# Substitutions in a minibinder against the toxin RelE

A phenylalanine on a helix of RelE, a bacterial addiction module toxin, marked the site addressed by an 87-residue minibinder. Small nonpolar residues lay to one side of its ring and charged residues to the other.

Target sequence: MRILSRRTLVEYWAKHAAAKAPLQFWYAEVERAQWERPQDVKDLFGASVDFVGDSRIVFDIGGNKFRLVARVVYGPYYRVMIKFVGTHAEYDKIDVTKV

Starting binder: NMAAVRQALAVIRYKRQIAAEFIRQFKAGQNEGTTKQDLVNFVRTIMQVALNKVQKIARRARLSRRTAQRLARRVRRATRRLVRRVQ

Predicted structure:
């Protein structure tokens, strides 16, 4: 997948050191993936992903500590657009449909 | 299909190495704000990705049920050992 953007993650983990290794792992796995359909995301990450409508997917990062929200455009475009990164507590306060 | 088995074993070894490095960093105090439970959950996520990749390799190469089950058991055993190291 083409991920938009890596800079968003770099800026986040510069402020949240505990997120660095989990986000680097997530980025590496997603960058190598070619998702044709939502099931391909579920096949890769299993229970750590949640489909919340409007092509938005919530990813559990670093166990239960962080959440990443992205919009996914499946093939032939293969794009992942990062909309939010935060703690699970910060995620609980947002409207995931508006980020 | 010895090439597929070698590929699956390489996936398991690589994901084990990633998880083990993160455990070492945690024990060295390099992962501030990470709880023991957070580390367990992350290790399980890494090894679940390994299992999913191994199962995909096994399906594409049409490995026998016995061989695929052996590979899956190897992932689960490695996961238990890693989790034990956290605790």
């Amino acid at each position: 997948m083409r991920i938009l953007s890596r800079r968003t993650l770099v800026e986040y983990w510069a402020k949240h050191a505990a997120a660095k290794a989990p986000l680097q792992f997530w980025y590496a796995e997603v960058e190598r993936a070619q998702w044709e359909r939502p099931q391909d995301v579920k096949d890769l990450f299993g229970a750590s992903v949640d489909f919340v409508g409007d092509s938005r997917i919530v990813f559990d990062i670093g166990g239960n500590k962080f959440r990443l929200v992205a919009r996914v455009v499946y093939g032939p475009y293969y794009r992942v657009m990062i909309k939010f990164v935060g703690t699970h507590a910060e995620y609980d306060k947002i409207d995931v449909t508006k980020v | 299909n010895m090439a597929a088995v070698r590929q699956a074993l390489a996936v398991i070894r690589y994901k084990r190495q990633i998880a083990a490095e993160f455990i070492r960093q945690f024990k060295a105090g390099q992962n501030e704000g990470t709880t023991k439970q957070d580390l367990v959950n992350f290790v399980r996520t890494i090894m679940q990705v390994a299992l999913n990749k191994v199962q995909k390799i096994a399906r594409r190469a049409r490995l026998s049920r016995r061989t695929a089950q052996r590979l899956a058991r190897r992932v689960r055993r490695a996961t238990r050992r890693l989790v034990r190291r956290v605790q």

Every structure and effect here was computed rather than measured, by predicting complexes and comparing their interfaces.

At the start, the binder's second helix laid Phe42, Ile46 and Val49 against that ring, target Phe25, while binder Lys15 and Lys53 formed salt bridges with target Glu29. Each design was made from, and compared with, the best one so far, called the incumbent. All substitutions were in the binder.

## Asn41→Tyr

Asn41→Tyr was predicted to weaken binding. In the incumbent, this second-helix asparagine rested against target Gly63. A glycine lets a partner come close to the backbone, which may have left little room for an aromatic ring, although the variant could not be placed reliably enough to tell. The starting design remained the incumbent.

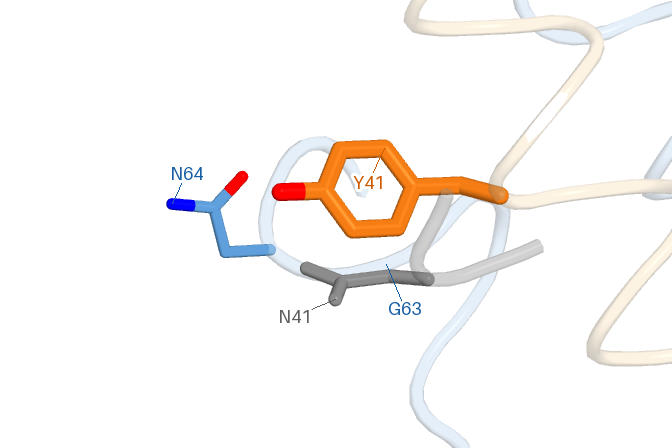
Asn41→Tyr beside target Gly63 and Asn64, with the old side chain in gray, the new one in orange and target residues in blue. The close-ups each come from a single predicted structure, whose polar contacts are dashed; some don't hold up in repeat predictions, and the text doesn't count them.

## Gly33→Asn

With Gly33→Asn, computed binding went down sharply. The glycine, in the loop between the first two helices, had made a backbone hydrogen bond to target Lys65. Glycine adopts conformations that are costly for most residues, so even asparagine may have reshaped the loop. No dependable pose emerged, and glycine was kept.

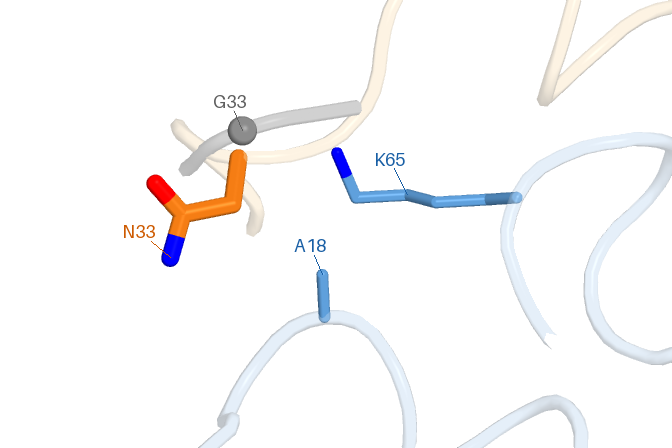
Gly33→Asn overlaid on the incumbent's pose, near target Ala18 and Lys65.

## Glu32→Val + Phe42→Ile

The predicted effect of Glu32→Val + Phe42→Ile was strongly negative. Binder Glu32, in the loop, had only grazed target Ala18, whereas Phe42 had covered target Ala21, Pro22 and Phe25. Isoleucine branches close to the backbone and may have fitted that surface poorly. The new contacts were uncertain, however, and neither substitution could be blamed alone.

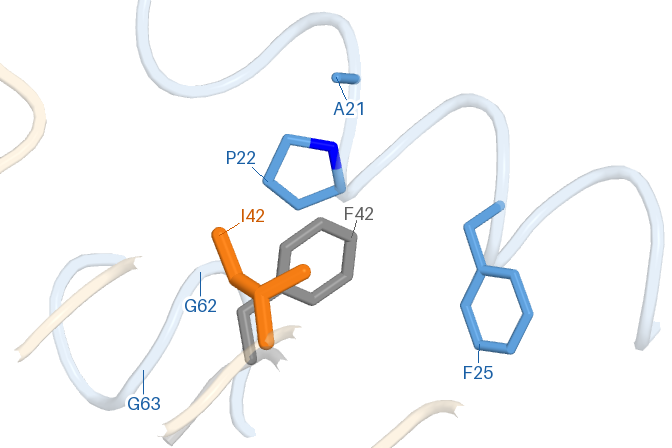
Phe42→Ile among target Ala21, Pro22, Phe25, Gly62 and Gly63.

## Phe22→Trp + Phe42→Ile

Phe22→Trp + Phe42→Ile was predicted to weaken binding greatly. The original rings, one from each of the first two helices, had converged on target Ala21. Enlarging one side chain while shrinking the other might seem a fair exchange, but the variant found no convincing position. Isoleucine was a suspect shared with the preceding design, though it was never tested alone.

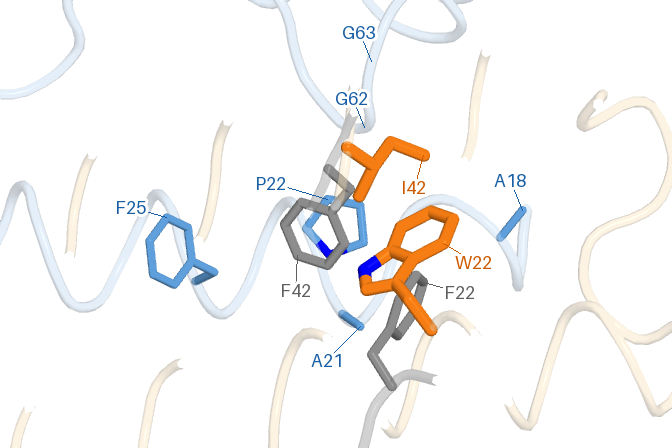
Phe22→Trp + Phe42→Ile around target Ala18, Ala21, Pro22 and Phe25.

## Asp38→Leu

Computed binding fell steeply with Asp38→Leu. The aspartate, early in the second helix, had lain against target Lys65. Leucine has a similar branched shape but no charge, so it probably gave up an attraction to the lysine. Its own contacts could not be established, and aspartate stayed.

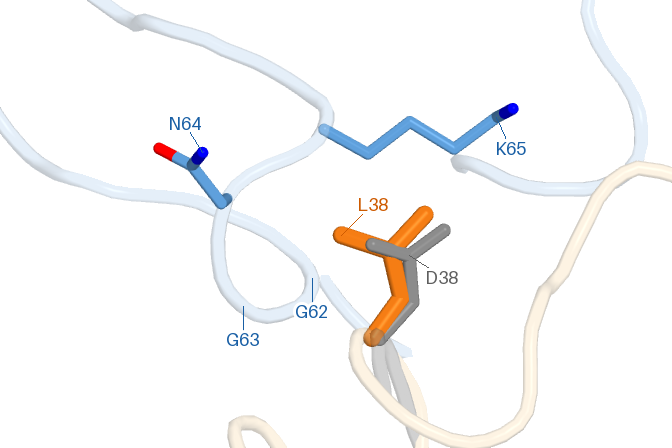
Asp38→Leu superimposed on the incumbent's pose, beside target Gly62 through Lys65.

## Phe22→Met + Asp38→Glu

Phe22→Met + Asp38→Glu had a large negative predicted effect. Both changes were chemically mild: methionine kept a nonpolar group where the binder had met target Ala21, and glutamate kept the charge that had faced target Lys65. Yet the complex was poorly defined, suggesting that shape or reach mattered at one position or both.

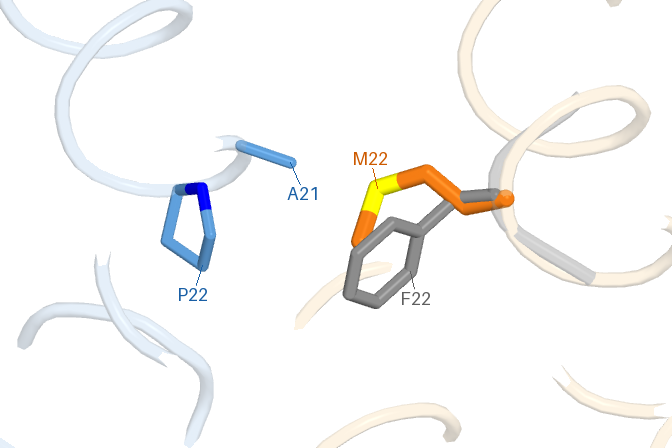
Phe22→Met laid onto the incumbent's pose, next to target Ala21 and Pro22.

## Ile46→Trp

Ile46→Trp sent computed binding far down. Isoleucine had sat directly against target Phe25. Tryptophan offers more nonpolar surface, but that helps only where there is space for it. Crowding was a plausible cause, though no trustworthy pose was available to show it.

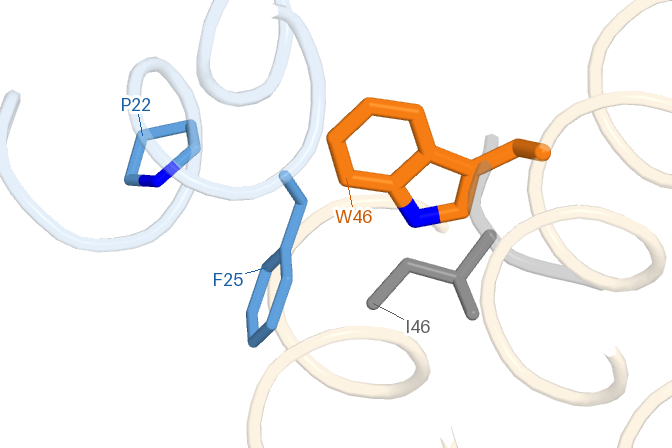
Ile46→Trp with target Pro22 and Phe25.

## Asp38→Pro

Asp38→Pro was predicted to weaken binding severely. Proline removed the negative charge beside target Lys65 and also constrained the helical backbone. The resulting arrangement was unresolved, but since leucine had also fared badly here, loss of the aspartate was the simplest common explanation.

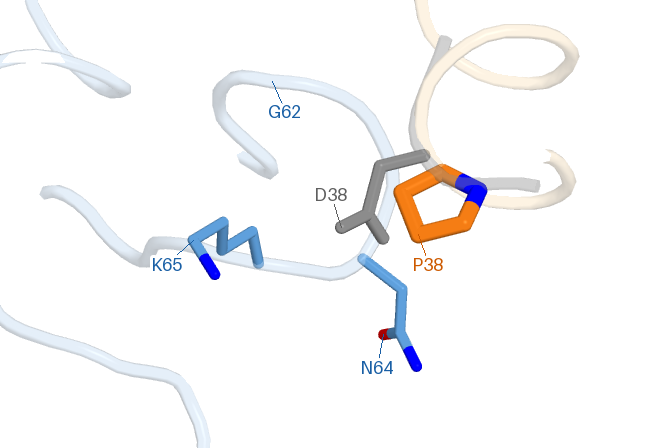
Asp38→Pro overlaid on the incumbent's pose, near target Gly62, Asn64 and Lys65.

## Phe22→Leu + Asn52→Leu

For Phe22→Leu + Asn52→Leu, computed binding dropped a long way. Binder Asn52, on the second helix, had hydrogen-bonded to the backbone of target Leu44, which a leucine side chain cannot do. The other substitution removed the ring that had rested on target Ala21. Either loss could have mattered, and the modelled complex was too uncertain to separate them.

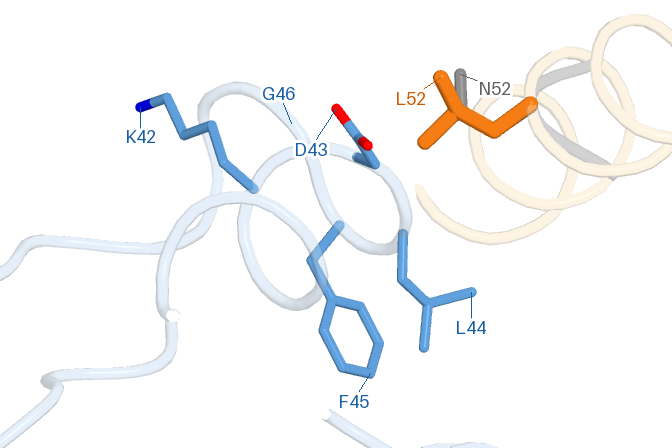
Asn52→Leu placed on the incumbent's pose, alongside target Lys42 through Gly46.

## Asn41→Ser + Ile46→Met

The predicted effect of Asn41→Ser + Ile46→Met was markedly negative. Serine shortened the side chain that had reached target Gly63, and methionine replaced a compact partner of target Phe25 with a flexible one. Packing may have loosened at either place, but no new contacts could be assigned with confidence.

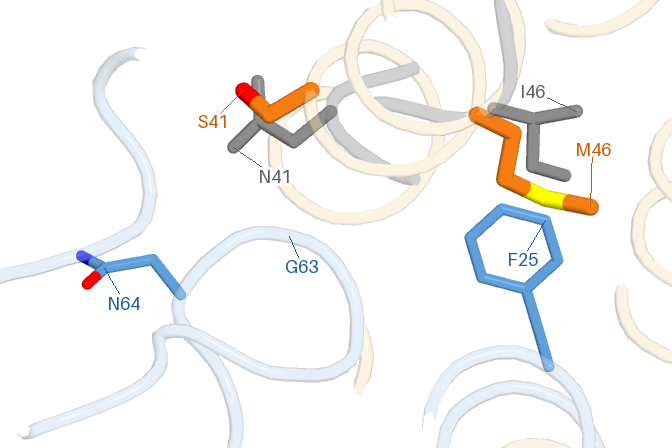
Asn41→Ser + Ile46→Met with target Phe25, Gly63 and Asn64.

## Ile46→Glu

Ile46→Glu was predicted to weaken binding by a wide margin. It put a carboxylate where isoleucine had met target Phe25, and the variant had no clear placement. Taking a charge out of water without a partner is costly. Together with the tryptophan result, this suggested that the position needed both nonpolar character and moderate size.

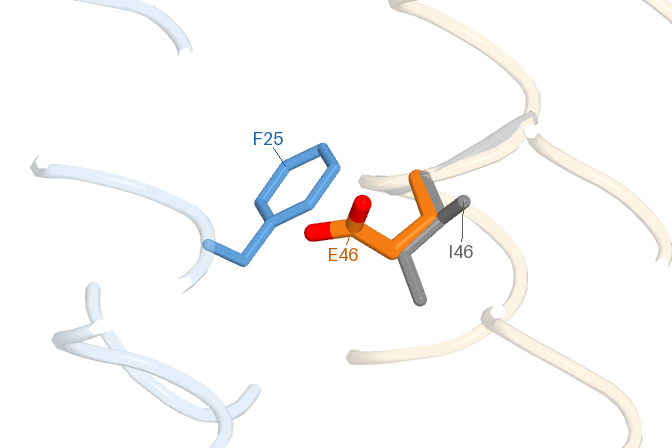
Ile46→Glu superimposed on the incumbent's pose, facing target Phe25.

## Val49→His

Computed binding went down heavily with Val49→His. Valine had nestled against target Phe25 and Phe45, spanning separate stretches of the target chain. Histidine is larger and more polar, and either property could have disturbed this patch. Where it would settle remained unclear.

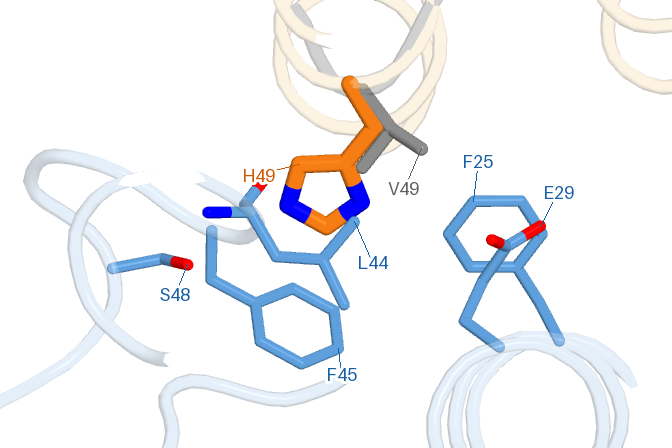
Val49→His laid onto the incumbent's pose, among target Phe25, Glu29, Leu44 and Phe45.

## Phe42→Tyr

Phe42→Tyr had a strongly negative predicted effect. It added only a hydroxyl to the ring that had covered target Ala21, Pro22 and Phe25, yet the binder lost its well-defined pose. The site probably lacked room for the extra group, or a hydrogen-bond partner for it. The starting design was still the incumbent.

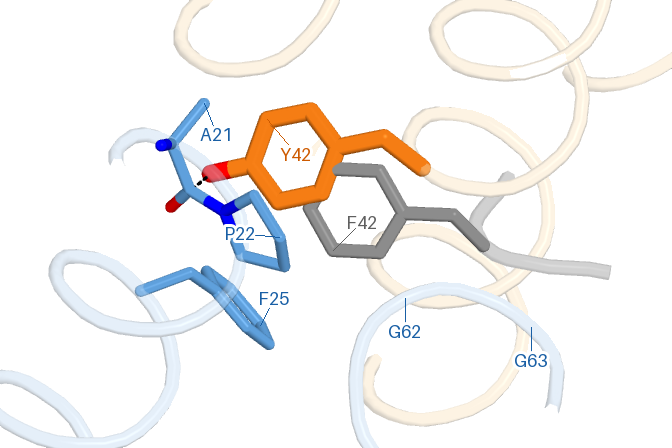
Phe42→Tyr among target Ala21, Pro22, Phe25, Gly62 and Gly63.

## Tyr14→Glu + Asn31→Leu

Tyr14→Glu + Asn31→Leu was predicted to strengthen binding greatly. Neither original residue had made a consistent contact with the target. Now Glu14, on the first helix, formed a salt bridge with target Arg32, while Leu31, in the loop, brushed target Ala21. Elsewhere, binder Lys56 gained a salt bridge with target Asp40.

Target Arg32 had been close to the like charges of binder Lys15 and Lys53, so an acidic neighbour plausibly offset that repulsion. This made Glu14 the likelier contributor, though the substitutions were not tested separately. Both were carried forward in the new incumbent.

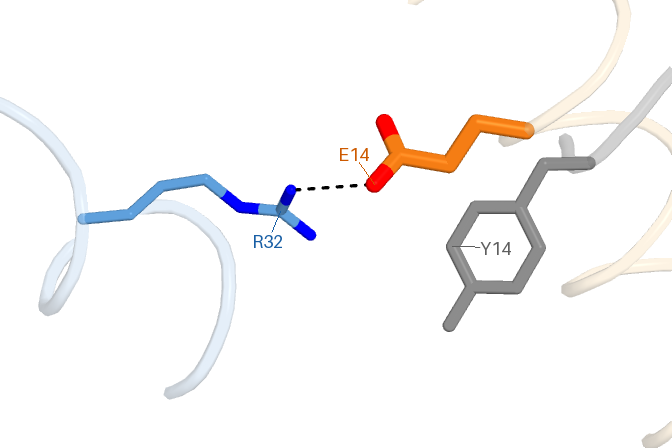
Tyr14→Glu opposite target Arg32.

## Glu14→Tyr + Lys56→Arg

With Glu14→Tyr + Lys56→Arg, computed binding went down sharply. The restored tyrosine only skimmed target Arg32, and the salt bridge there was gone. On the incumbent's second helix, Lys56 had paired with target Asp40 and Asp43 and lain against the latter, whereas arginine kept only the bridge to Asp40. The result fitted a role for Glu14, but either loss could have contributed. Glu14 and Lys56 were retained.

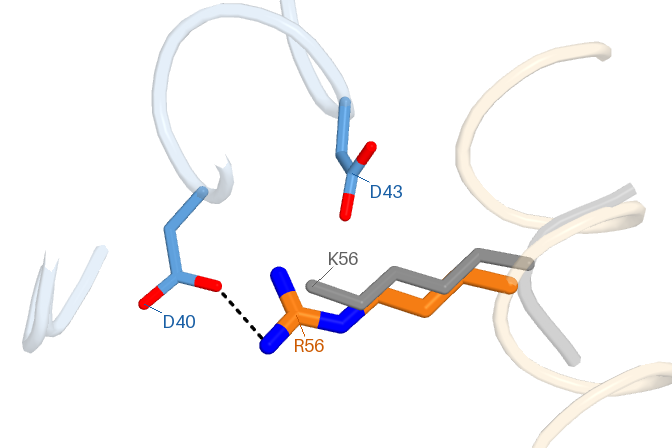
Lys56→Arg with target Asp40 and Asp43.

## Phe42→Leu

Computed binding went up with Phe42→Leu. Leucine kept the packing against target Ala21 and Pro22 but gave up target Phe25, which gained a contact with binder Thr45 instead.

A smaller nonpolar side chain may have let the helix settle more comfortably. Leucine lacks tyrosine's bulk and hydroxyl, and it branches farther from the backbone than isoleucine. Those residues had been tried in the starting design, however, so the comparison was imperfect. Leu42 joined the incumbent.

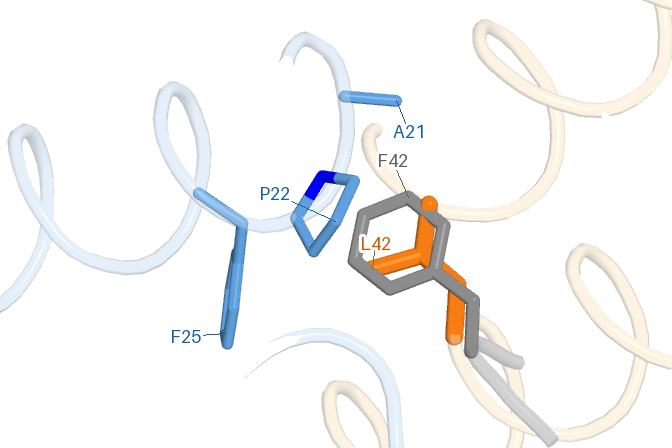
Phe42→Leu beside target Ala21, Pro22 and Phe25.

## Lys15→His

Lys15→His left computed binding essentially unchanged. On the first helix, lysine had formed a salt bridge with target Glu29 while sitting near the positive target Arg32. Histidine made a hydrogen bond to Glu29 without that like-charge pairing, so the losses of attraction and repulsion may have cancelled. The incumbent kept lysine.

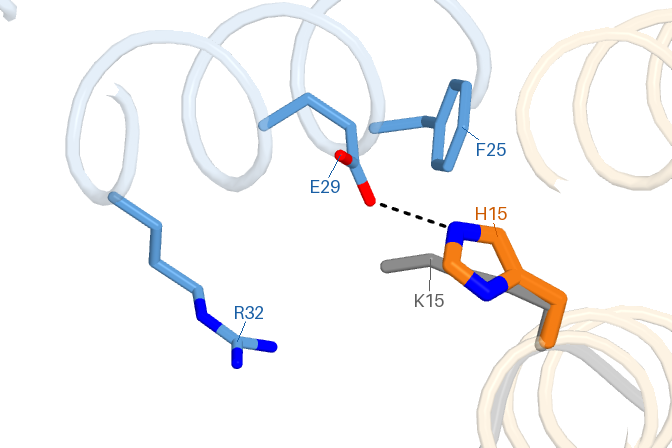
Lys15→His with target Phe25, Glu29 and Arg32.

## Thr34→Met + Arg62→Gly

The predicted effect of Thr34→Met + Arg62→Gly was about neutral. Both positions lay in binder loops. Threonine had lightly touched target Ala18, and methionine added only a glancing contact with target Ala21. Binder position 62 had no steady partner on the target before or after. Both seemed peripheral, and neither substitution was adopted.

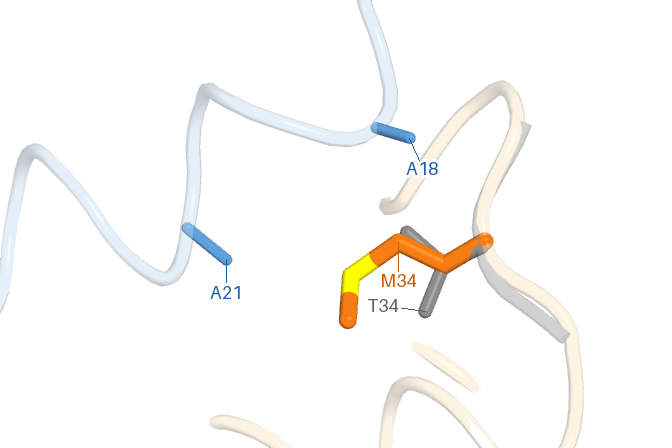
Thr34→Met near target Ala18 and Ala21.

## Tyr14→Glu + Asn31→Leu + Phe42→Leu

The best design overall carried these three substitutions. Its interface was modelled with confidence, and its predicted binding was far stronger than at the start.

Final binder: NMAAVRQALAVIREKRQIAAEFIRQFKAGQLEGTTKQDLVNLVRTIMQVALNKVQKIARRARLSRRTAQRLARRVRRATRRLVRRVQ

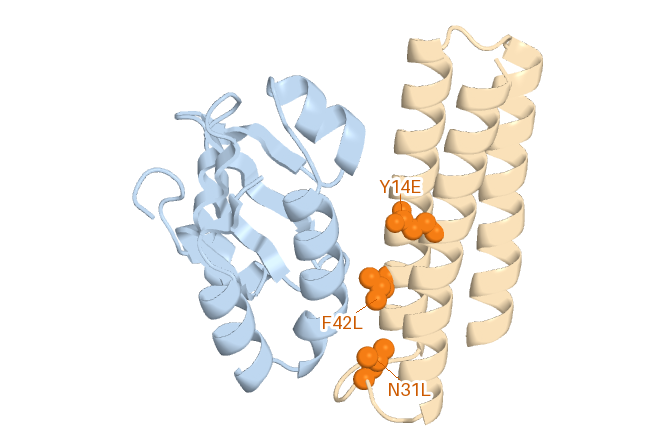
The whole final complex, with the target in pale blue, the binder in pale orange and the side chains that differ from the start as orange spheres.

Against RelE, the predictions favored a closely fitted, largely nonpolar centre. Binder Ile18, Phe22, Thr45, Ile46 and Val49 surrounded target Phe25, and leucine was preferred at binder position 42, over target Ala21 and Pro22.

Around that centre they favored complementary charges. Acidic binder residues at positions 14 and 38 met target Arg32 and Lys65, respectively. Binder Lys15 and Lys53 met target Glu29, with histidine serving about as well at position 15. Binder Lys56 paired with target Asp40 and Asp43, and binder Arg59 with Asp43. The polar binder Asn52 held the backbone of target Leu44.

The predictions argued against bulkier or more polar side chains at binder positions 42, 46 and 49, a large ring at 41, and the loss of Asp38 or Gly33. They favored keeping the central side chains compact and giving the target's surrounding charges opposite partners.